Side-chain swaps in a nanobody designed against MmcQ

Target, the MmcQ protein from Pseudomonadota: MNRITLFDGLAERYGAAAEYPWAKFPDFAVFRHTGNRKWFCLYMPVPSEKLGRGEGGLTEIINVKCRPEHIGAWRATAGILPAYHMNKEHWLSIVLAQTPAENVWRLIDDSFVLTR

Starting nanobody (VHH): EVQLVESGGGLVQAGGSLRLSCAASGFAVGISFMYWYRQAPGKQRVVVASIPDDGTTWYSNSVKGRFTISRDNAKNTVYLQMNSLKPEDTAVYYCARFRFLDSHMEEHWGQGTQVTVSS

A model of the two together, with the target as the first chain:
């Protein structure tokens, strides 16, 4: 899944638009609920070396909230990592290029419900 | 209360070395993403190096091979060893911590320490 497909899908499914709140992380986008302003999805293009994935280039990830009891099972799935920069007991990182689209949307939807 | 206090700055000739320290309180550096930033006169503050909780260090291209970030968890302190210093390294150096929560990012900065590299 690429950035354009992800952002279009987030707008279509949830009415959520990308926000870029941090000048020091200008390419990080957040998608939040309108009512409570909680994040349900964060988009982060990260230098691959910061994720231990070799040198050079970017790895596109999203962070989503997940039930603590489901974290272990999801982290055993290809493309799912311990949360980057966030609480690893409540969040997951999804490598967009390595995760089937149906799993991406399932995890985003779970996060959307959990943060409501 | 979270506090970050930098020290170890000063005047040094080109080719020289300095070691900066960032003493932290109110949280544990060993489980945090810690950063060094610098701000040259008239420029924006930019990242120099980072050390996350898993210890996988990262460096900007301008300092890679010359600077080393490290930490001592027993002293709750982060270090920046700066070797082969150049006049372009002249800046105020800041220690920083960023914590992404559920709806906002917490950021904490030290007051900075001046590094001046003479030619």
């Amino acid at each position: 899944m690429n950035r354009i497909t992800l952002f279009d899908g987030l707008a279509e499914r949830y009415g959520a638009a990308a926000e870029y709140p941090w000048a020091k992380f200008p390419d990080f986008a957040v998608f939040r609920h309108t009512g409570n302003r909680k994040w349900f999805c964060l988009y982060m293009p990260v230098p691959s070396e910061k994720l231990g994935r070799g040198e050079g280039g970017l790895t596109e990830i999203i962070n989503v909230k997940c039930r603590p009891e489901h974290i272990g099972a999801w982290r055993a799935t290809a493309g799912i990592l311990p949360a980057y920069h966030m609480n690893k007991e409540h969040w997951l990182s999804i490598v967009l290029a390595q995760t089937p689209a149906e799993n991406v949307w399932r995890l985003i939807d779970d996060s959307f419900v959990l943060t409501r | 209360e979270v506090q970050l206090v930098e020290s170890g700055g000063g005047l040094v000739q080109a080719g020289g070395s300095l070691r900066l320290s960032c003493a932290a309180s109110g949280f544990a550096v060993g489980i945090s993403f810690m950063y060094w930033y610098r701000q040259a006169p008239g420029k924006q503050r930019v990242v120099v190096a980072s050390i996350p909780d898993d210890g996988t260090t990262w460096y900007s291209n301008s300092v890679k091979g010359r600077f080393t970030i490290s930490r001592d968890n027993a002293k709750n302190t982060v270090y920046l060893q700066m070797n082969s210093l150049k006049p372009e390294d002249t800046a105020v150096y800041y220690c920083a911590r960023f914590r992404f929560l559920d709806s906002h990012m917490e950021e904490h900065w030290g007051q900075g320490t001046q590094v001046t590299v003479s030619s």

The site on MmcQ combined aromatic residues, including W22, F25, W39, Y84 and H85, with charged ones, including K24, E49, K50, K65 and K88. The nanobody's CDR3 loop lay against most of the aromatic group, CDR1 met Y84 and H85, and CDR2 reached E49, K50 and K88.

All structures and outcomes here were computed by a structure prediction model, and binding was never measured. Numbering runs sequentially along each chain and follows no antibody scheme. Every swap was made in the nanobody, and each variant was compared with the best design so far.

1. M34I changed a CDR1 residue that had no lasting contact with the target. The swap was predicted to be tolerated, with no clear gain, so M34 stayed. Isoleucine made no lasting contact either, which probably explains the indifference.

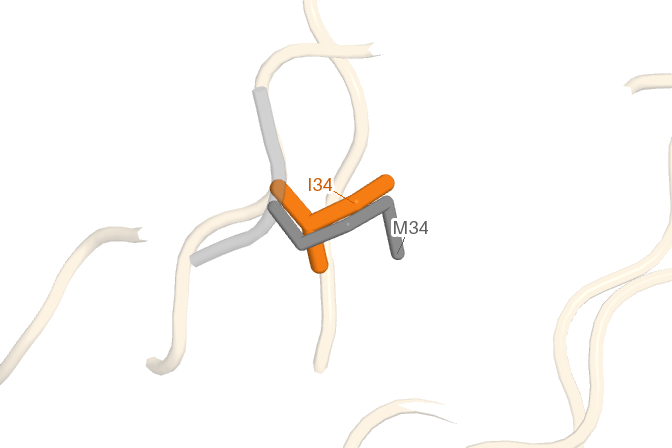
M34I, with no target residue near enough to draw; close-ups show the old side chain in gray, the new one in orange and target residues in blue. In every panel, a dashed line is a polar contact in that particular model; the text follows the consensus of the predictions, so the two can differ.

2. W58E replaced a CDR2 tryptophan that lay against target E49 and K50 and hydrogen-bonded to E49. The modelled interaction got weaker, and W58 was kept. No reliable binding arrangement emerged. Glutamate plausibly gave up a broad packing surface while bringing a negative charge close to E49.

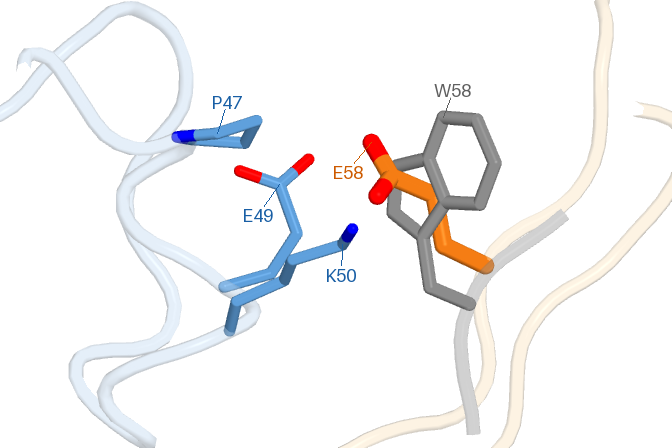
W58E beside target P47, E49 and K50.

3. F33L/F100R/S103Y altered CDR1 and CDR3. F33 had rested on target Y84 and H85, F100 sat among W22, F25, F28, W39, M44, H85 and M86, and S103 grazed R32, R37, K38 and W39. By the model, this variant was far less likely to bind, and it was dropped. Its placement was uncertain. Burying arginine's charge in a largely nonpolar pocket seems costly, although no swap was isolated.

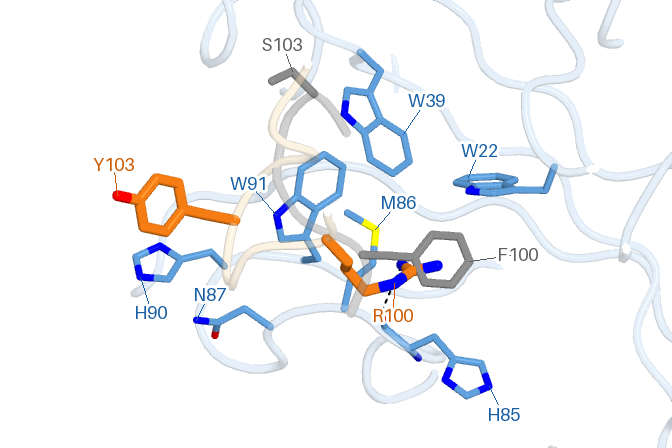
F100R and S103Y with target W22, W39, H85, M86, N87, H90 and W91.

4. F98I exchanged a CDR3 ring that touched target K24 and F25 for a branched aliphatic side chain. The modelled interaction got stronger, and the swap was carried forward. I98 contacted F25 and H85 and made a backbone hydrogen bond to H85. The smaller side chain may have let the loop settle closer to that histidine.

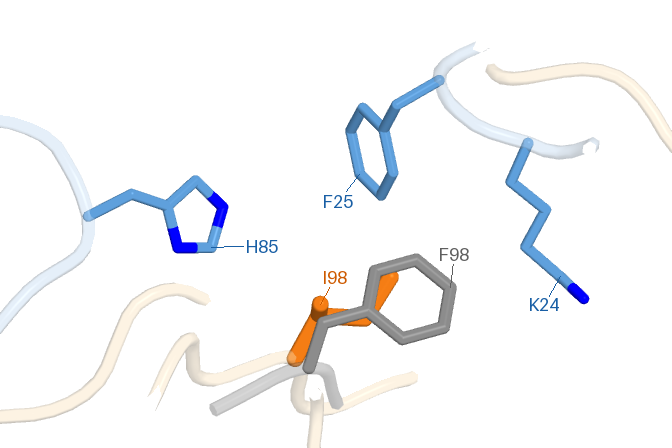
F98I with target K24, F25 and H85.

5. D102Q/M105I changed two CDR3 residues. D102 had formed a salt bridge with target K65, a hydrogen bond to W91 and a backbone-to-backbone hydrogen bond with W39, while M105 lay against W22 and F25. The pair was predicted to be severely damaging and was discarded. The model could not place the nanobody with confidence. Losing the charge opposite K65, or exchanging flexible methionine for a branched residue, could each have contributed.

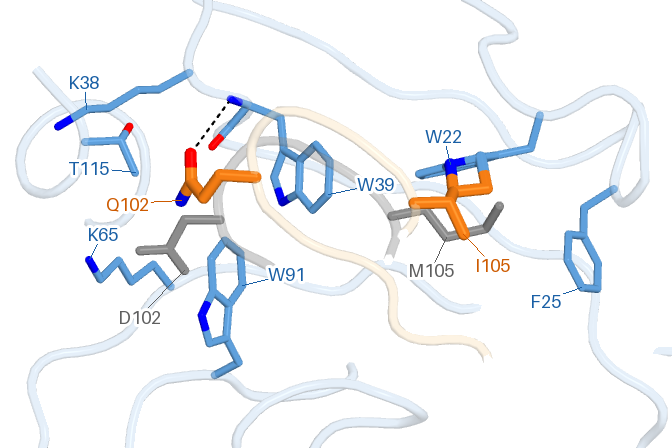
D102Q and M105I with target W22, F25, K38, W39, K65, W91 and T115.

6. D53Y/F100Y/D102F replaced the CDR2 aspartate paired with target K88, the CDR3 phenylalanine in the aromatic pocket and the CDR3 aspartate paired with target K65. The modelled interaction became much weaker, so none was kept. There was no dependable structure to inspect. Removing both salt bridges is a likely cause, though a hydroxyl in the pocket may also have mattered.

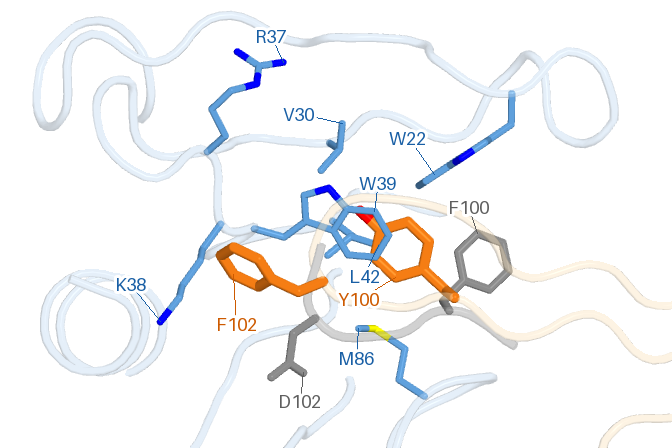
F100Y and D102F laid onto the earlier design's pose, with target W22, V30, R37, K38, W39, L42 and M86.

7. D53S changed only the aspartate that formed the salt bridge with target K88. Binding became far less likely, by the model, and D53 remained. Again the complex was poorly defined. Serine is short and neutral, so the result suggests that the charge pair helped hold the nanobody in place.

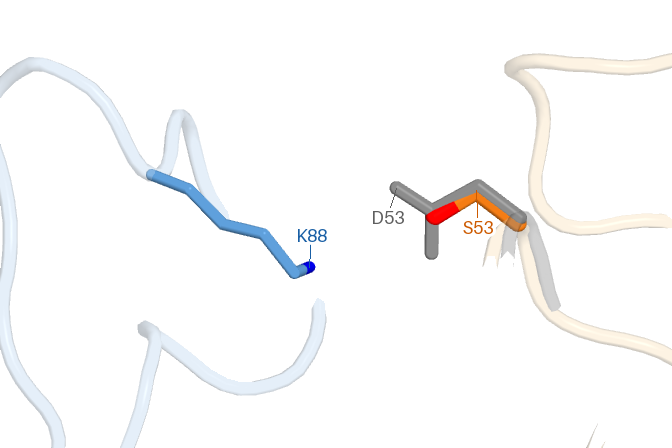
D53S laid onto the earlier design's pose, with target K88.

8. A28S/P52N changed residues in CDR1 and CDR2, neither in regular contact with the target. The pair was predicted to be advantageous, and both swaps were adopted. S28 still made no lasting contact, whereas N52 hydrogen-bonded to the backbone of target K50. That bond is the likelier explanation, since asparagine offers a donor that proline lacks, but neither swap was tried alone.

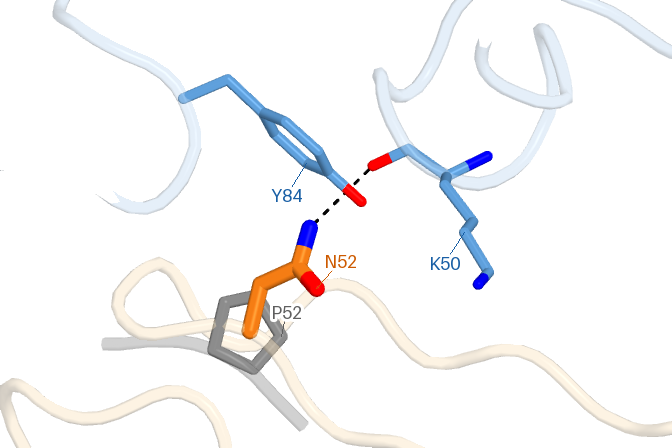
P52N with target K50 and Y84.

9. T56S/I98N altered a CDR2 threonine resting on target K50 and the CDR3 isoleucine against F25 and H85. A much weaker modelled interaction followed, and the variant was set aside. Its binding position could not be established. Both swaps removed nonpolar surface, and asparagine may have been a poor neighbour for the F25 ring.

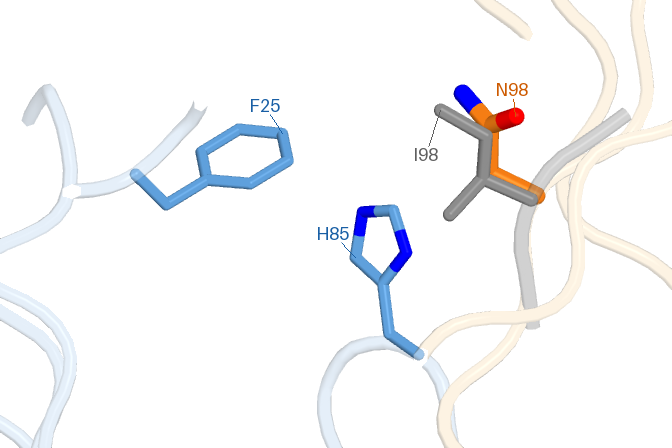
I98N with target F25 and H85.

10. I31T/I98F/S103N changed a CDR1 residue with no lasting contact, the isoleucine against target F25 and H85, and a CDR3 serine that brushed W39. By the model, the variant was more likely to bind, and it became the best design so far. T31 stayed off the target, F98 returned to K24 and F25, and N103 lay against K38 and hydrogen-bonded to the W39 backbone. Nanobody Y35 gained contact with F25, while D102 lost its backbone bond to W39 and E107 its salt bridge with K24. Since isoleucine had earlier been preferred at 98, N103 may have supplied the gain, but it was not isolated.

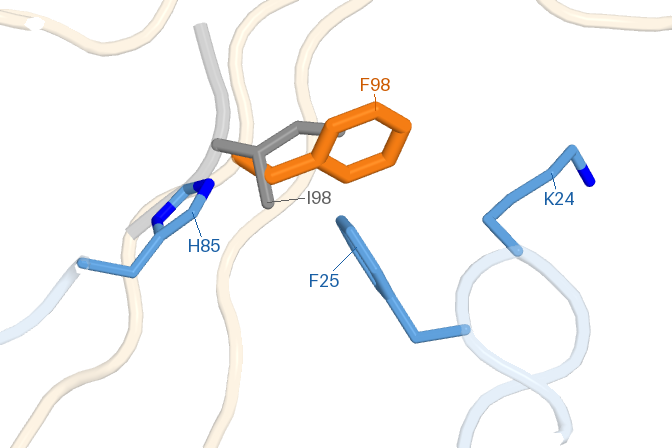
I98F with target K24, F25 and H85.

11. W58Y/F98Y/H104G replaced the tryptophan on target E49 and K50, the phenylalanine on K24 and F25, and a CDR3 histidine that skimmed W39. The combination was predicted to be highly damaging and was not kept. Both tyrosines preserved the old contacts, Y58 added target P47, and G104 still skimmed W39. Nanobody E107 regained its salt bridge, but Y35 lost contact with target F25, as did framework Y37 with K24. These modest shifts hardly explain so large a drop; glycine may have loosened the loop.

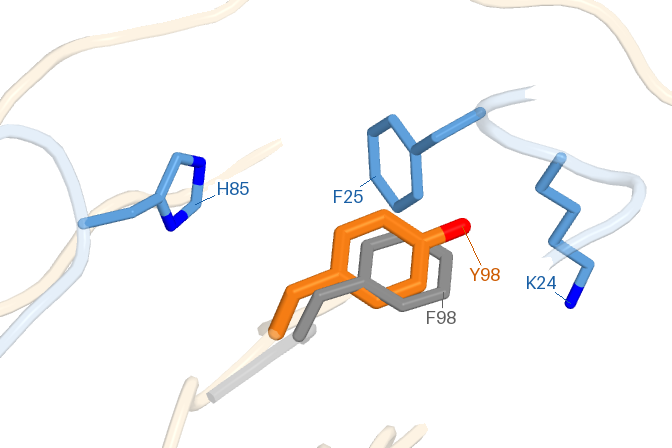
F98Y with target K24, F25 and H85.

12. T56V/T57I/N103S changed the threonine on target K50, its CDR2 neighbour that grazed E49, and the asparagine engaging K38 and W39. The modelled interaction weakened, and the best design so far stood. V56 touched target K50 and G52, I57 still grazed E49, and S103 made only glancing contacts. Nanobody D102 and E107 recovered their earlier bonds, while Y35 and Y37 lost their packing on F25 and K24. Losing N103's hydrogen bond is a plausible cause, though the CDR2 swaps may share the blame.

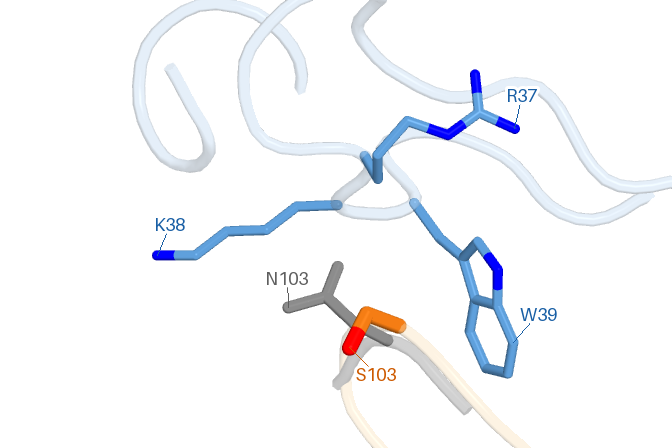
N103S with target R37, K38 and W39.

13. W58K/L101W replaced the tryptophan on target E49 and K50 and a CDR3 leucine in light contact with W39 and M86. The model made this variant much less likely to bind, and it was rejected. No trustworthy complex was obtained. Lysine may have been a poor substitute for a flat ring, or W101 may have crowded the loop.

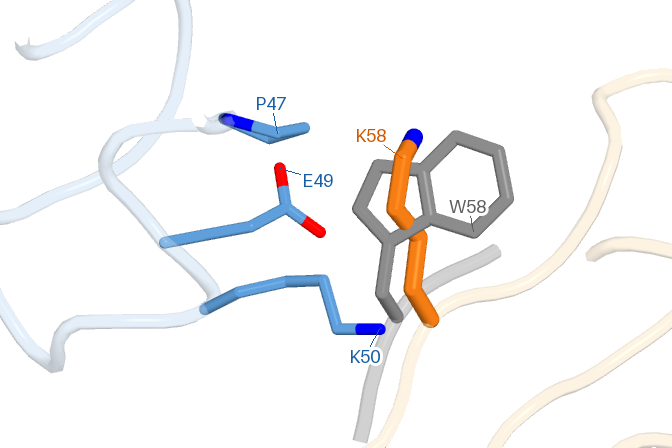
W58K with target P47, E49 and K50.

14. W58Y, now alone, changed the ring lying against target E49 and K50. It was predicted to be damaging, so tryptophan stayed. Y58 touched both residues and also P47, so the contacts do not explain the loss. Together with W58E, the result suggests that the larger indole covered this surface better.

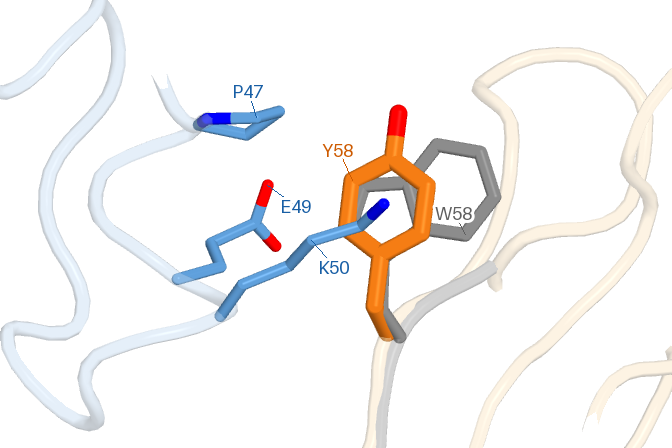
W58Y with target P47, E49 and K50.

15. T56G removed the CDR2 side chain that rested on target K50. Binding was less likely, by the model, and T56 was retained. Glycine made no lasting contact. Lost packing against the lysine and a more flexible backbone are both reasonable explanations.

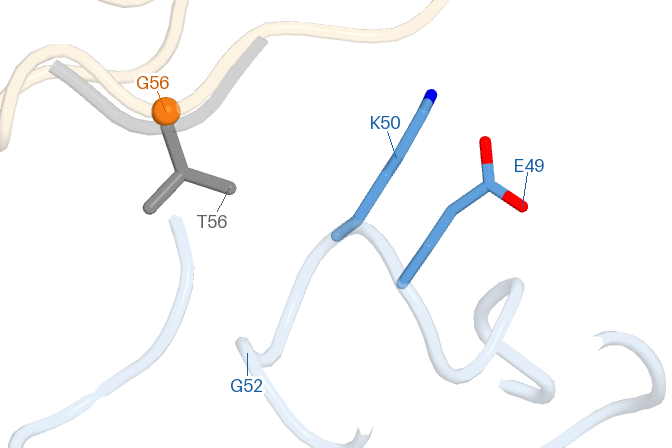
T56G with target E49, K50 and G52.

16. F33T replaced the CDR1 ring that lay on target Y84 and H85. The modelled interaction got far weaker, and F33 was kept. T33 reached only H85. Nanobody Y35, Y37 and T56 lost their packing on target F25, K24 and K50 respectively, although D102 regained its backbone bond with W39. The ring therefore seemed to help seat the whole binding face.

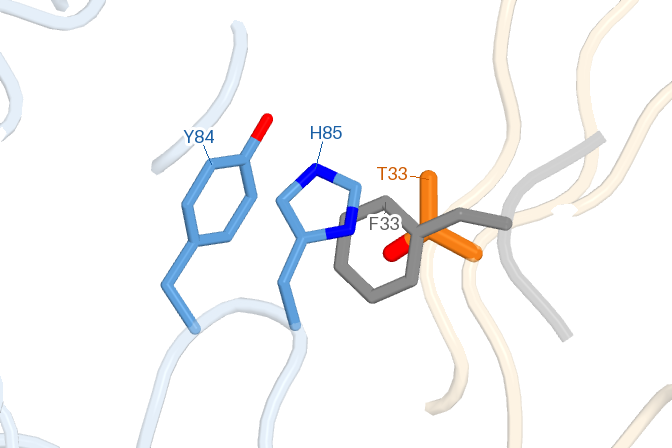
F33T with target Y84 and H85.

The best design overall was variant 10, which carried A28S/I31T/P52N/S103N relative to the start and was, by the model, far more likely to bind. Its interface was predicted with confidence.

Final nanobody: EVQLVESGGGLVQAGGSLRLSCAASGFSVGTSFMYWYRQAPGKQRVVVASINDDGTTWYSNSVKGRFTISRDNAKNTVYLQMNSLKPEDTAVYYCARFRFLDNHMEEHWGQGTQVTVSS

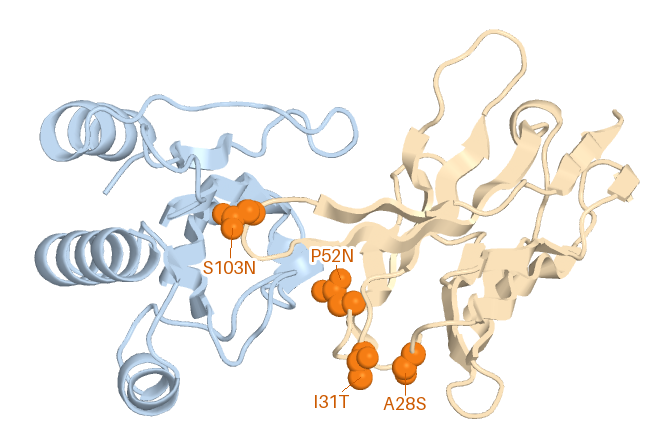
The final complex, with the target in pale blue, the nanobody in pale orange and side chains that differ from the start as orange spheres.

The predictions favored a binder that meets MmcQ's aromatic patch with nonpolar side chains and pairs nearby lysines with acids. Single swaps gave the clearest support for a ring at nanobody position 33 against target Y84 and H85, aspartate at 53 opposite K88, threonine at 56 on K50, and tryptophan at 58 across E49 and K50. Position 98, beside target F25, suited a hydrophobic residue, with isoleucine preferred in the only direct comparison and phenylalanine present in the best design.

Combined swaps gave less direct support for nanobody F100 in the aromatic pocket, D102 opposite target K65, and M105 against W22 and F25. They also favored asparagines at 52 and 103, which reached the target's backbone. The changes to avoid, by these predictions, were shrinking the rings at 33 and 58, neutralizing the paired aspartates, removing the side chain at 56 and, less certainly, adding polarity or charge at 98 and 100.